The target is a serine hydrolase from Kingella kingae.

Target sequence: MWNDDDLTLLLLHDNNAPEAWVDAWTRGYPLVQRVGVSAMQSVNERLTAVQAAFATIASQNVVAVAHGMGANALLSWHYVESWTMHKRLRAAILLAPQKAACTSNELRVRFQCPTAVCAGCLDDSDWLSQQAPLWQARFFALSDAVNQQRQRDWQWGMQLMQEMVLR

Starting minibinder: SRVRRLLRGAKSAADAAVIIMNNPVDDEEDIEEFAEQFERLEESEPGRVEASEGESSESLLFAVGLGYVLVKDPELLRLFARQRRR

Structure prediction before any mutation:
Amino acid sequence: MWNDDDLTLLLLHDNNAPEAWVDAWTRGYPLVQRVGVSAMQSVNERLTAVQAAFATIASQNVVAVAHGMGANALLSWHYVESWTMHKRLRAAILLAPQKAACTSNELRVRFQCPTAVCAGCLDDSDWLSQQAPLWQARFFALSDAVNQQRQRDWQWGMQLMQEMVLR
Amino acid sequence: SRVRRLLRGAKSAADAAVIIMNNPVDDEEDIEEFAEQFERLEESEPGRVEASEGESSESLLFAVGLGYVLVKDPELLRLFARQRRR
Repeated sequence: MWNDDDLTLLLLHDNNAPEAWVDAWTRGYPLVQRVGVSAMQSVNERLTAVQAAFATIASQNVVAVAHGMGANALLSWHYVESWTMHKRLRAAILLAPQKAACTSNELRVRFQCPTAVCAGCLDDSDWLSQQAPLWQARFFALSDAVNQQRQRDWQWGMQLMQEMVLR
Repeated sequence: SRVRRLLRGAKSAADAAVIIMNNPVDDEEDIEEFAEQFERLEESEPGRVEASEGESSESLLFAVGLGYVLVKDPELLRLFARQRRR
């Protein structure tokens, strides 16, 4: 039986992006709340979806993993929420926050918890590397060499990741 | 230590994150050792994550990001590891 002290993974995914990672983690971790958002929604619609998710989660400890427009939704949520809700967010992982969709409020967020900002090969990594410290977050990016070369170690790492998540 | 042995073959921060997720630790010494090893691997290629053709970059970046945030809050690593066992 799960209780208030447990840890829930909040997976904020972009409805217009691949969802395999969301499905895999939902199967591989016992307490997952998933929320899909899209660029077609207004800022308030995405914000409301995140607020509803936090209201549904019984756990006092939430780690949010947010991809694409899901990352923008988490930023909007953080900007408007009170200290008591911020304390529930124990960590955040922002995967490819969408530069063009960031509002001025979202840019001014200061995370109160350990936060990672991750850029994929198609993201504006220069912008994210400069923005991540302003959010009080640590920046990570895929190596440029990865897009130009296939590497055996990466294929092996991907296989291990699938085993971890699908167990 | 147990963590040092587990991470002996790890070549990246992503490797370390995957290994620790599959081999939960919850005592203070192991948590500190994981944090040290993760930081060392991350420093050798700061903020860079290797990916290959067909790889879901979201999954790999998730693993590195998760490893990082767990290193920064040892209580989260303990809680995460405990719930993996259930």

Every structure described here, and every gain, loss or tie, is a computational estimate rather than a measurement.

Round 1 makes the binder mutations L76M, F80Y and R86H, and the result ranks worse than the starting design, which remains the template, the best design so far. In the template, L76 and F80 both lie against target L7, while R86 forms a salt bridge with target D6. The mutant cannot be placed reliably on the target, so the cost of each change is unknown.

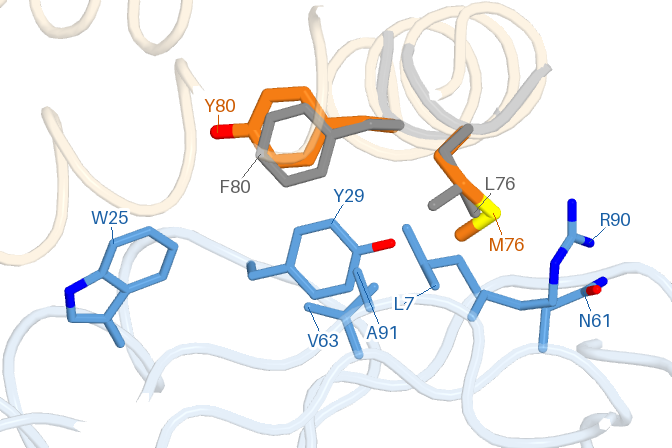
L76M and F80Y, with old side chains in gray, new ones in orange, and target residues including L7, Y29 and V63 in blue. In every panel, a dashed line is a polar contact in that particular model; the discussion ignores those that don't recur across predictions.

With A51F, G65I and Q83N, round 2 also ranks worse. Binder Q83 hydrogen-bonds to target Y29 and the backbone of target L7, and asparagine may be too short to reach them. Isoleucine meanwhile adds bulk where G65 grazes the target. No dependable model of the complex emerges to test either idea.

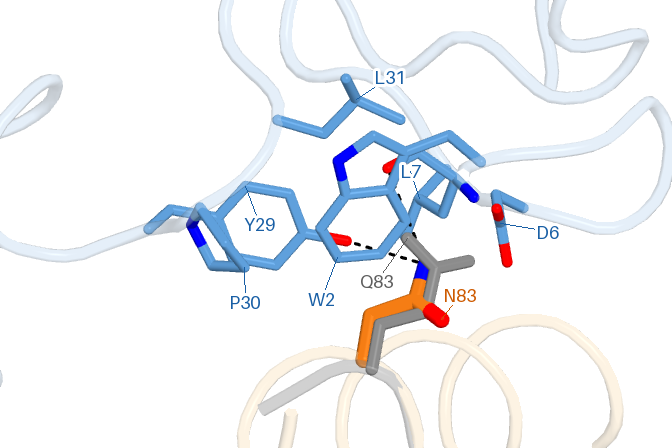
Q83N beside target W2, D6, L7 and Y29.

Round 3 tries F62W alone and ranks worse. The phenylalanine, on binder helix 4, sits among target W21, W25, V65 and I93. The larger indole may not fit this hydrophobic site in the present template, although its placement is uncertain.

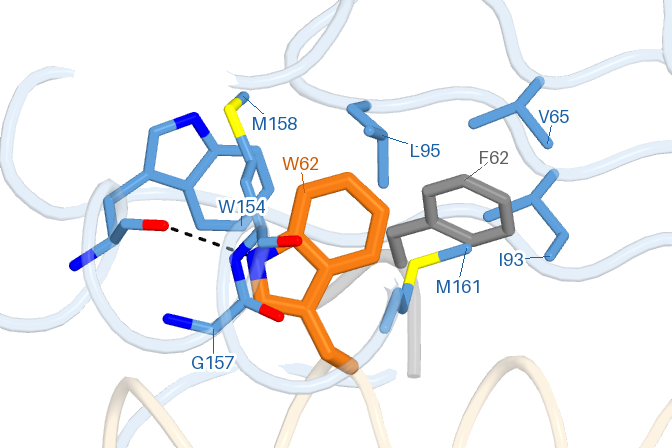
F62W near target V65, I93, L95 and M161.

G65L, in round 4, ranks worse as well. Binder G65 lightly touches target I93 and A116, and its lack of a side chain probably lets helix 4 approach these strands closely. Leucine, like the earlier isoleucine, could hold the surfaces apart.

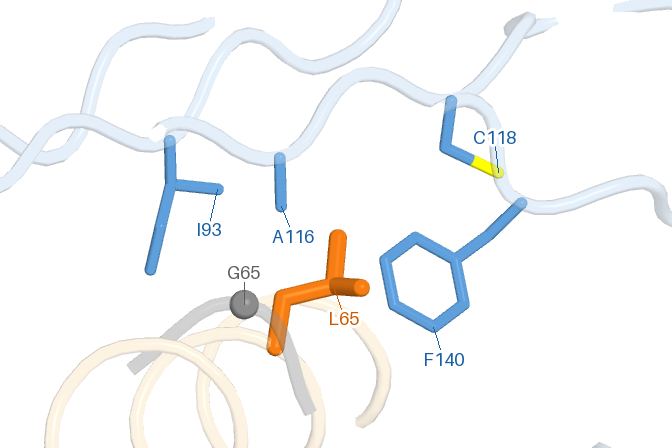
G65L facing target I93, A116, C118 and F140.

Round 5 combines E53V, L61I and R82Y, for a worse ranking. Binder L61 rests on target C118 and L142, and R82 pairs with target D6. Isoleucine branches closer to the backbone and tyrosine cannot form the salt bridge, so either could hurt, but the mutant yields no trustworthy structure.

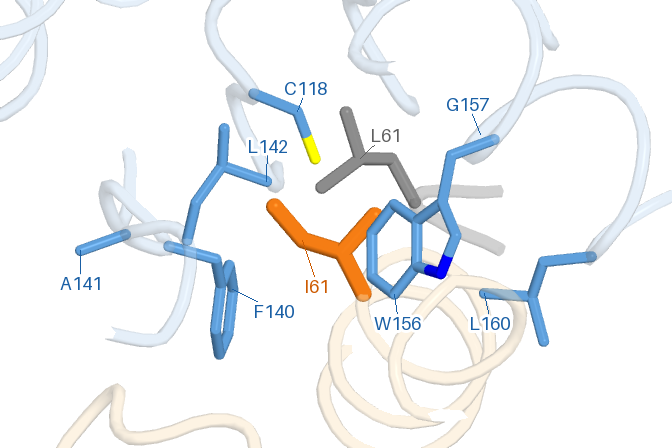
L61I near target C118, F140 and L142.

In round 6, N22G ranks about level with the template and is not kept. Binder N22 only brushes target M164 and R167, so there seems little to lose. As the binder shifts, it gains a hydrogen bond from R84 to the backbone of target V165 and loses one from Q83 to target Y29.

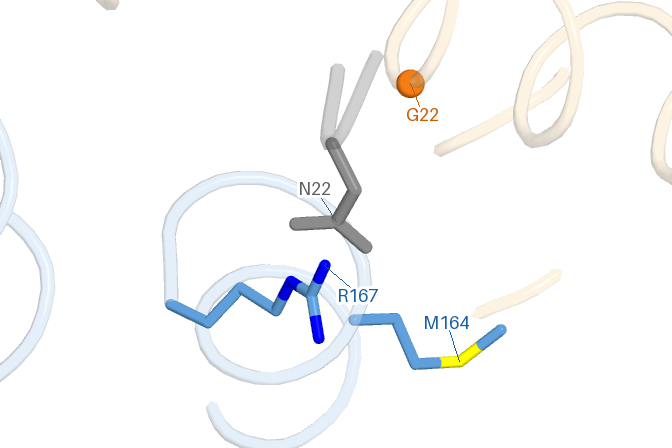
N22G beside target M164 and R167.

V49F, E50P and V69L together rank worse in round 7, leaving the binder's position unclear. The backbone of binder V49 hydrogen-bonds to target A141 and S143, a pairing that a neighboring proline might distort. Binder V69 nestles among target A91, I93, P114 and T115, where leucine may be too long.

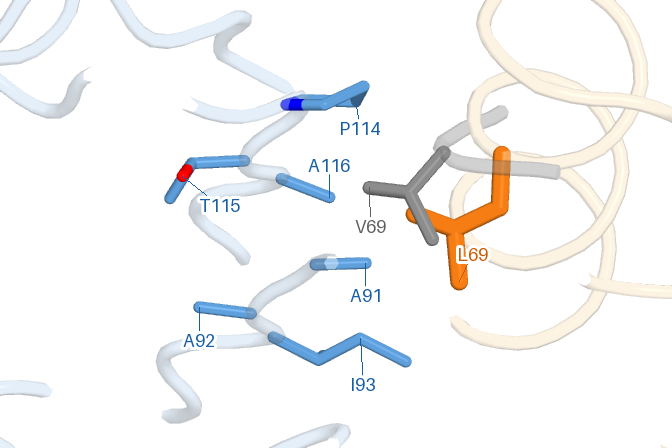
V69L among target A91, I93, P114 and T115.

Round 8 introduces M21A, which ranks better and becomes the template. On binder helix 2, alanine still contacts target W25, as methionine did. The binder resettles: its V49 gains packing against target A141, while F62 leaves target I93 and R86 leaves target W2 and D6. The smaller side chain plausibly allows a better overall fit, though the contacts alone do not establish why.

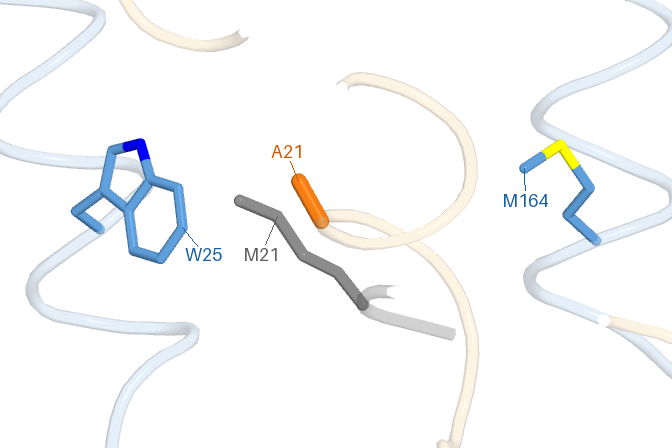
M21A beside target W25 and M164.

Round 9, with G54T, Y68T and F80M, ranks far worse. Two binder rings disappear at once: Y68, which covers target T115, R138 and F140, and F80, which meets target L7, W25 and Y29. Losing this broad aromatic packing is a likely cause, but no reliable complex is available to confirm it.

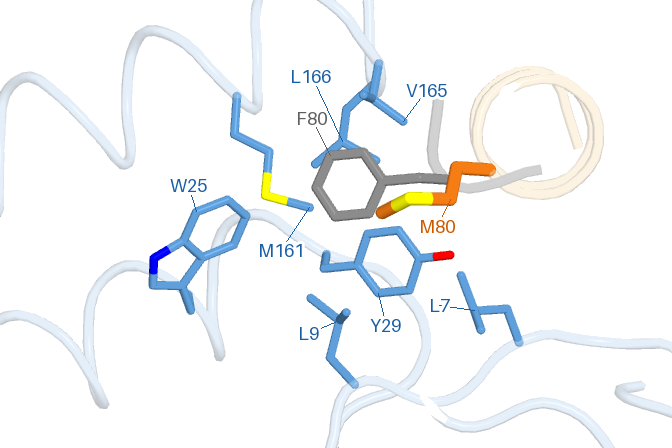
F80M near target L7, W25 and Y29.

The mutations of round 10, N23H, S52D and L76A, rank worse. The first two positions make no lasting target contact before or after. Binder L76 fills the space by target L7, V63 and R90, whereas alanine scarcely reaches L7 and R90. Binder F80 also slips from target L7 to L9, and F62 loses target W21, suggesting that the leucine helps seat the interface.

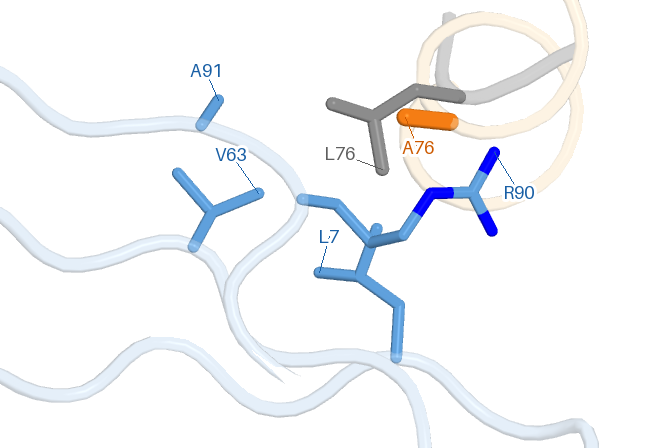
L76A facing target L7, V63 and R90.

Round 11 brings N22L, G65K and V69W, and ranks far worse, with no credible placement. Lysine puts length and charge beside the nonpolar target residues I93 and A116, and tryptophan greatly enlarges the already surrounded binder V69. Crowding along helix 4 is a reasonable inference.

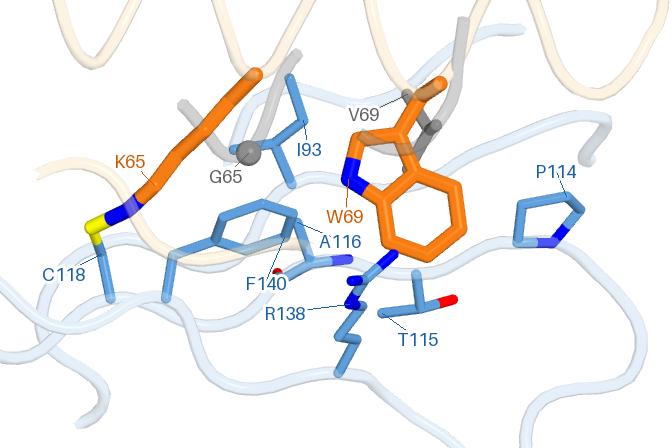
V69W and G65K opposite target I93, P114, T115 and A116.

For E50Y, F62W and L79F in round 12, the ranking is essentially unchanged, and the template stays. Binder Y50 leans on target S143, and F79 keeps target L7 while exchanging N61 for D6. Binder W62 gives up target W25 but adds H67, I93 and M161. Tryptophan ranked worse in round 3, so either A21 helps accommodate it or the accompanying mutations offset its cost.

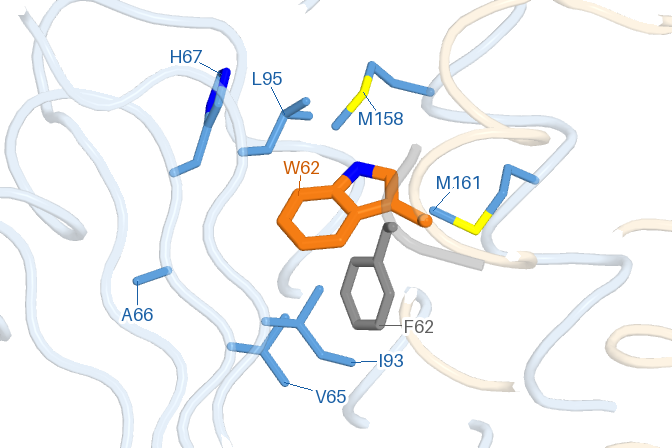
F62W among target V65, H67, I93, L95 and M161.

Round 13 tests V49N, F62Y and V64I, which rank far worse. Polar groups enter two hydrophobic sites, those of binder V49 by target F140 and L142, and binder F62 by target W21, W25, V65 and L95. Burying them may be costly, as may enlarging V64 against target F140, but the mutant's geometry is unresolved.

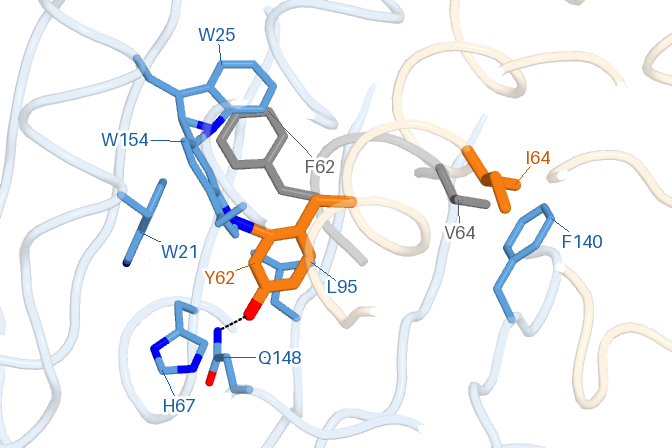
F62Y and V64I near target W21, W25, L95 and F140.

E42G, L79F and R84E likewise rank far worse in round 14, without a convincing complex. Glycine removes binder E42's salt bridge to target R138 and may loosen helix 3, while R84E reverses a charge beside target Y29. Because L79F appeared in the tie of round 12, the other two are the likelier causes.

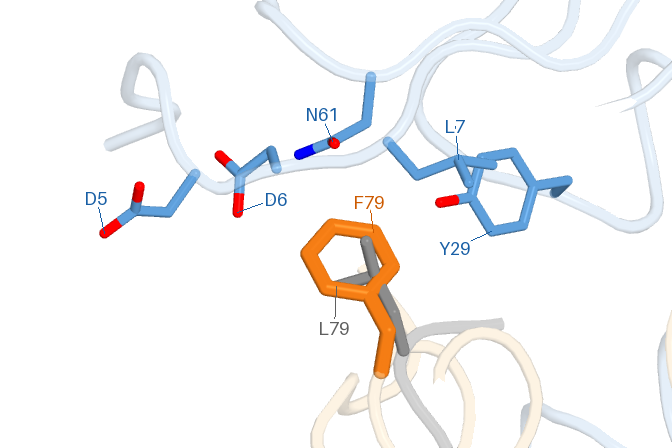
L79F beside target D6, L7 and N61.

Round 15 makes R48L, E55D and Q83M; the design ranks better, and all three enter the template. Methionine surrenders glutamine's hydrogen bonds but extends its packing from target D6 and L7 to W2, Y29 and L31, a largely nonpolar patch suited to a flexible hydrophobic chain. Binder R86 regains target W2 and D6. Binder L48 touches target S143 as arginine did, and D55 makes no steady contact. This round alone cannot apportion the credit.

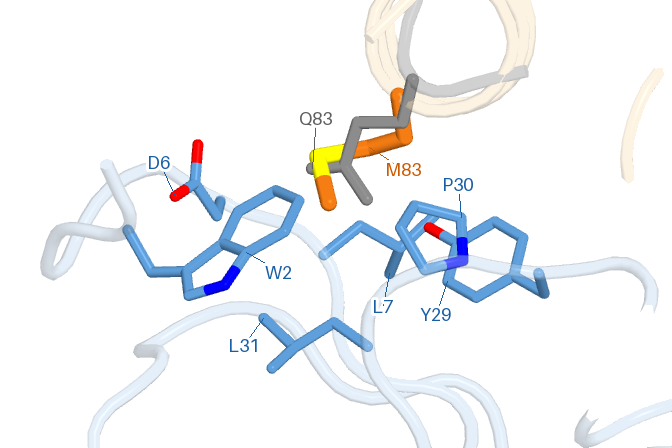
Q83M among target W2, L7, Y29 and L31.

With E50D, D55Y and K72E, round 16 ranks better and supplies the next template. Where binder E50 only skimmed target S143 and V146, the shorter aspartate hydrogen-bonds to S143. Binder Y55 just reaches target E163, and E72 retains lysine's contact with target P114. Elsewhere, binder F80 gains target W25 and F62 loses target L95. The new hydrogen bond may contribute, but it is not tested separately.

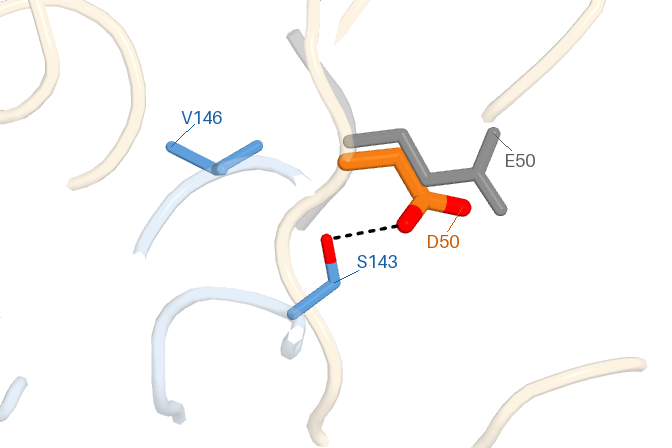
E50D beside target S143 and V146.

Round 17 applies L48R, S57E and G65A, and ranks far worse. Binder E57 has less contact with target L142 than serine had, A65 only grazes the target strands, and R48 has no stable partner. Binder G47 and V49 both lose their backbone hydrogen bonds to target A141, which suggests that their loop is peeling away.

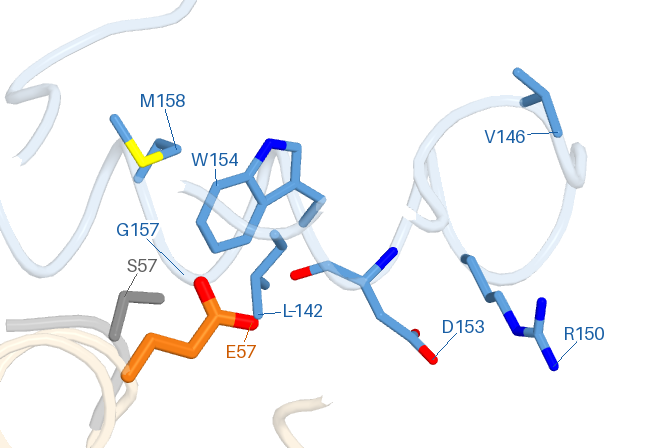
S57E near target L142, V146 and R150.

In round 18, L48R by itself ranks far worse. Both side chains make only glancing contact with target A141, and binder E42 loses its packing on target F140, changes that hardly explain so large an effect. The result nevertheless implies that L48 contributed in round 15, and that its reversal could account for round 17 without S57E or G65A.

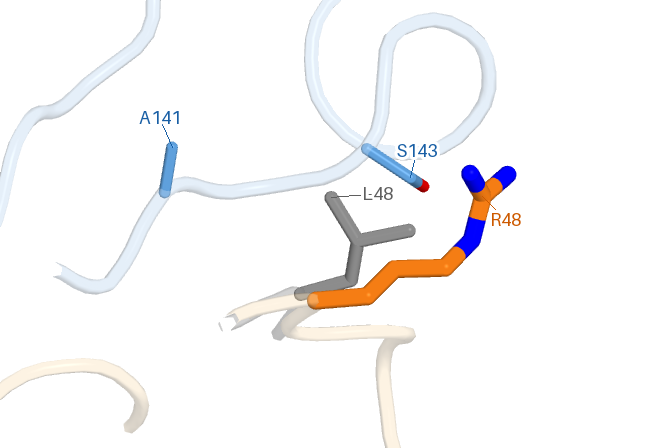
L48R beside target A141 and S143.

The best design overall is that of round 16, carrying M21A, R48L, E50D, E55Y, K72E and Q83M. It ranks far better than the start, and its interface is predicted with confidence.

Final sequence: SRVRRLLRGAKSAADAAVIIANNPVDDEEDIEEFAEQFERLEESEPGLVDASEGYSSESLLFAVGLGYVLVEDPELLRLFARMRRR

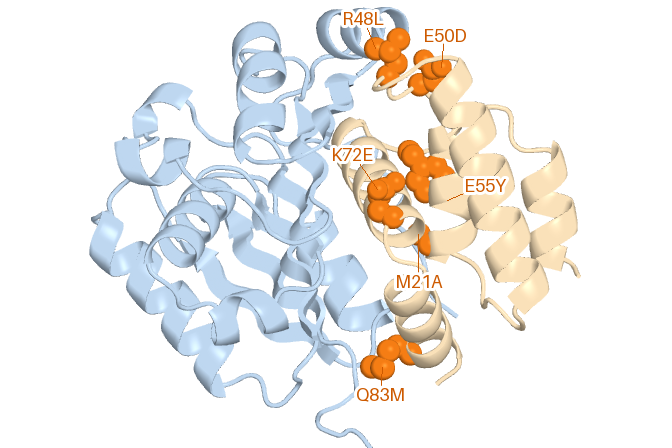
The final complex, with the target pale blue, the binder pale orange, and side chains that differ from the start as orange spheres.

Against this target, the predictions favor a closely fitted hydrophobic face on binder helix 4. L61, F62, V64, L66, Y68 and V69 cover the target surface around W21, W25, I93, F140 and L142, with glycine at binder position 65. On helix 5, they favor substantial nonpolar side chains, L76, L79, F80 and probably M83, around target L7 and Y29. Polar contacts complete the interface: binder E42, D73 and R82 pair with target R138, R90 and D6, respectively, while the G47 and V49 backbones, together with D50, hydrogen-bond to the target segment from A141 to S143.

The clearest preferences, each isolated by a single mutation, are alanine over methionine at binder position 21, leucine over arginine at 48, and glycine over leucine at 65. Tryptophan at 62 shows no advantage. More tentatively, since the evidence comes from combined mutations, the predictions disfavor enlarging binder V69, trimming Y68, L76 or F80, making V49 or F62 polar, and removing the salt bridges of E42 or R82.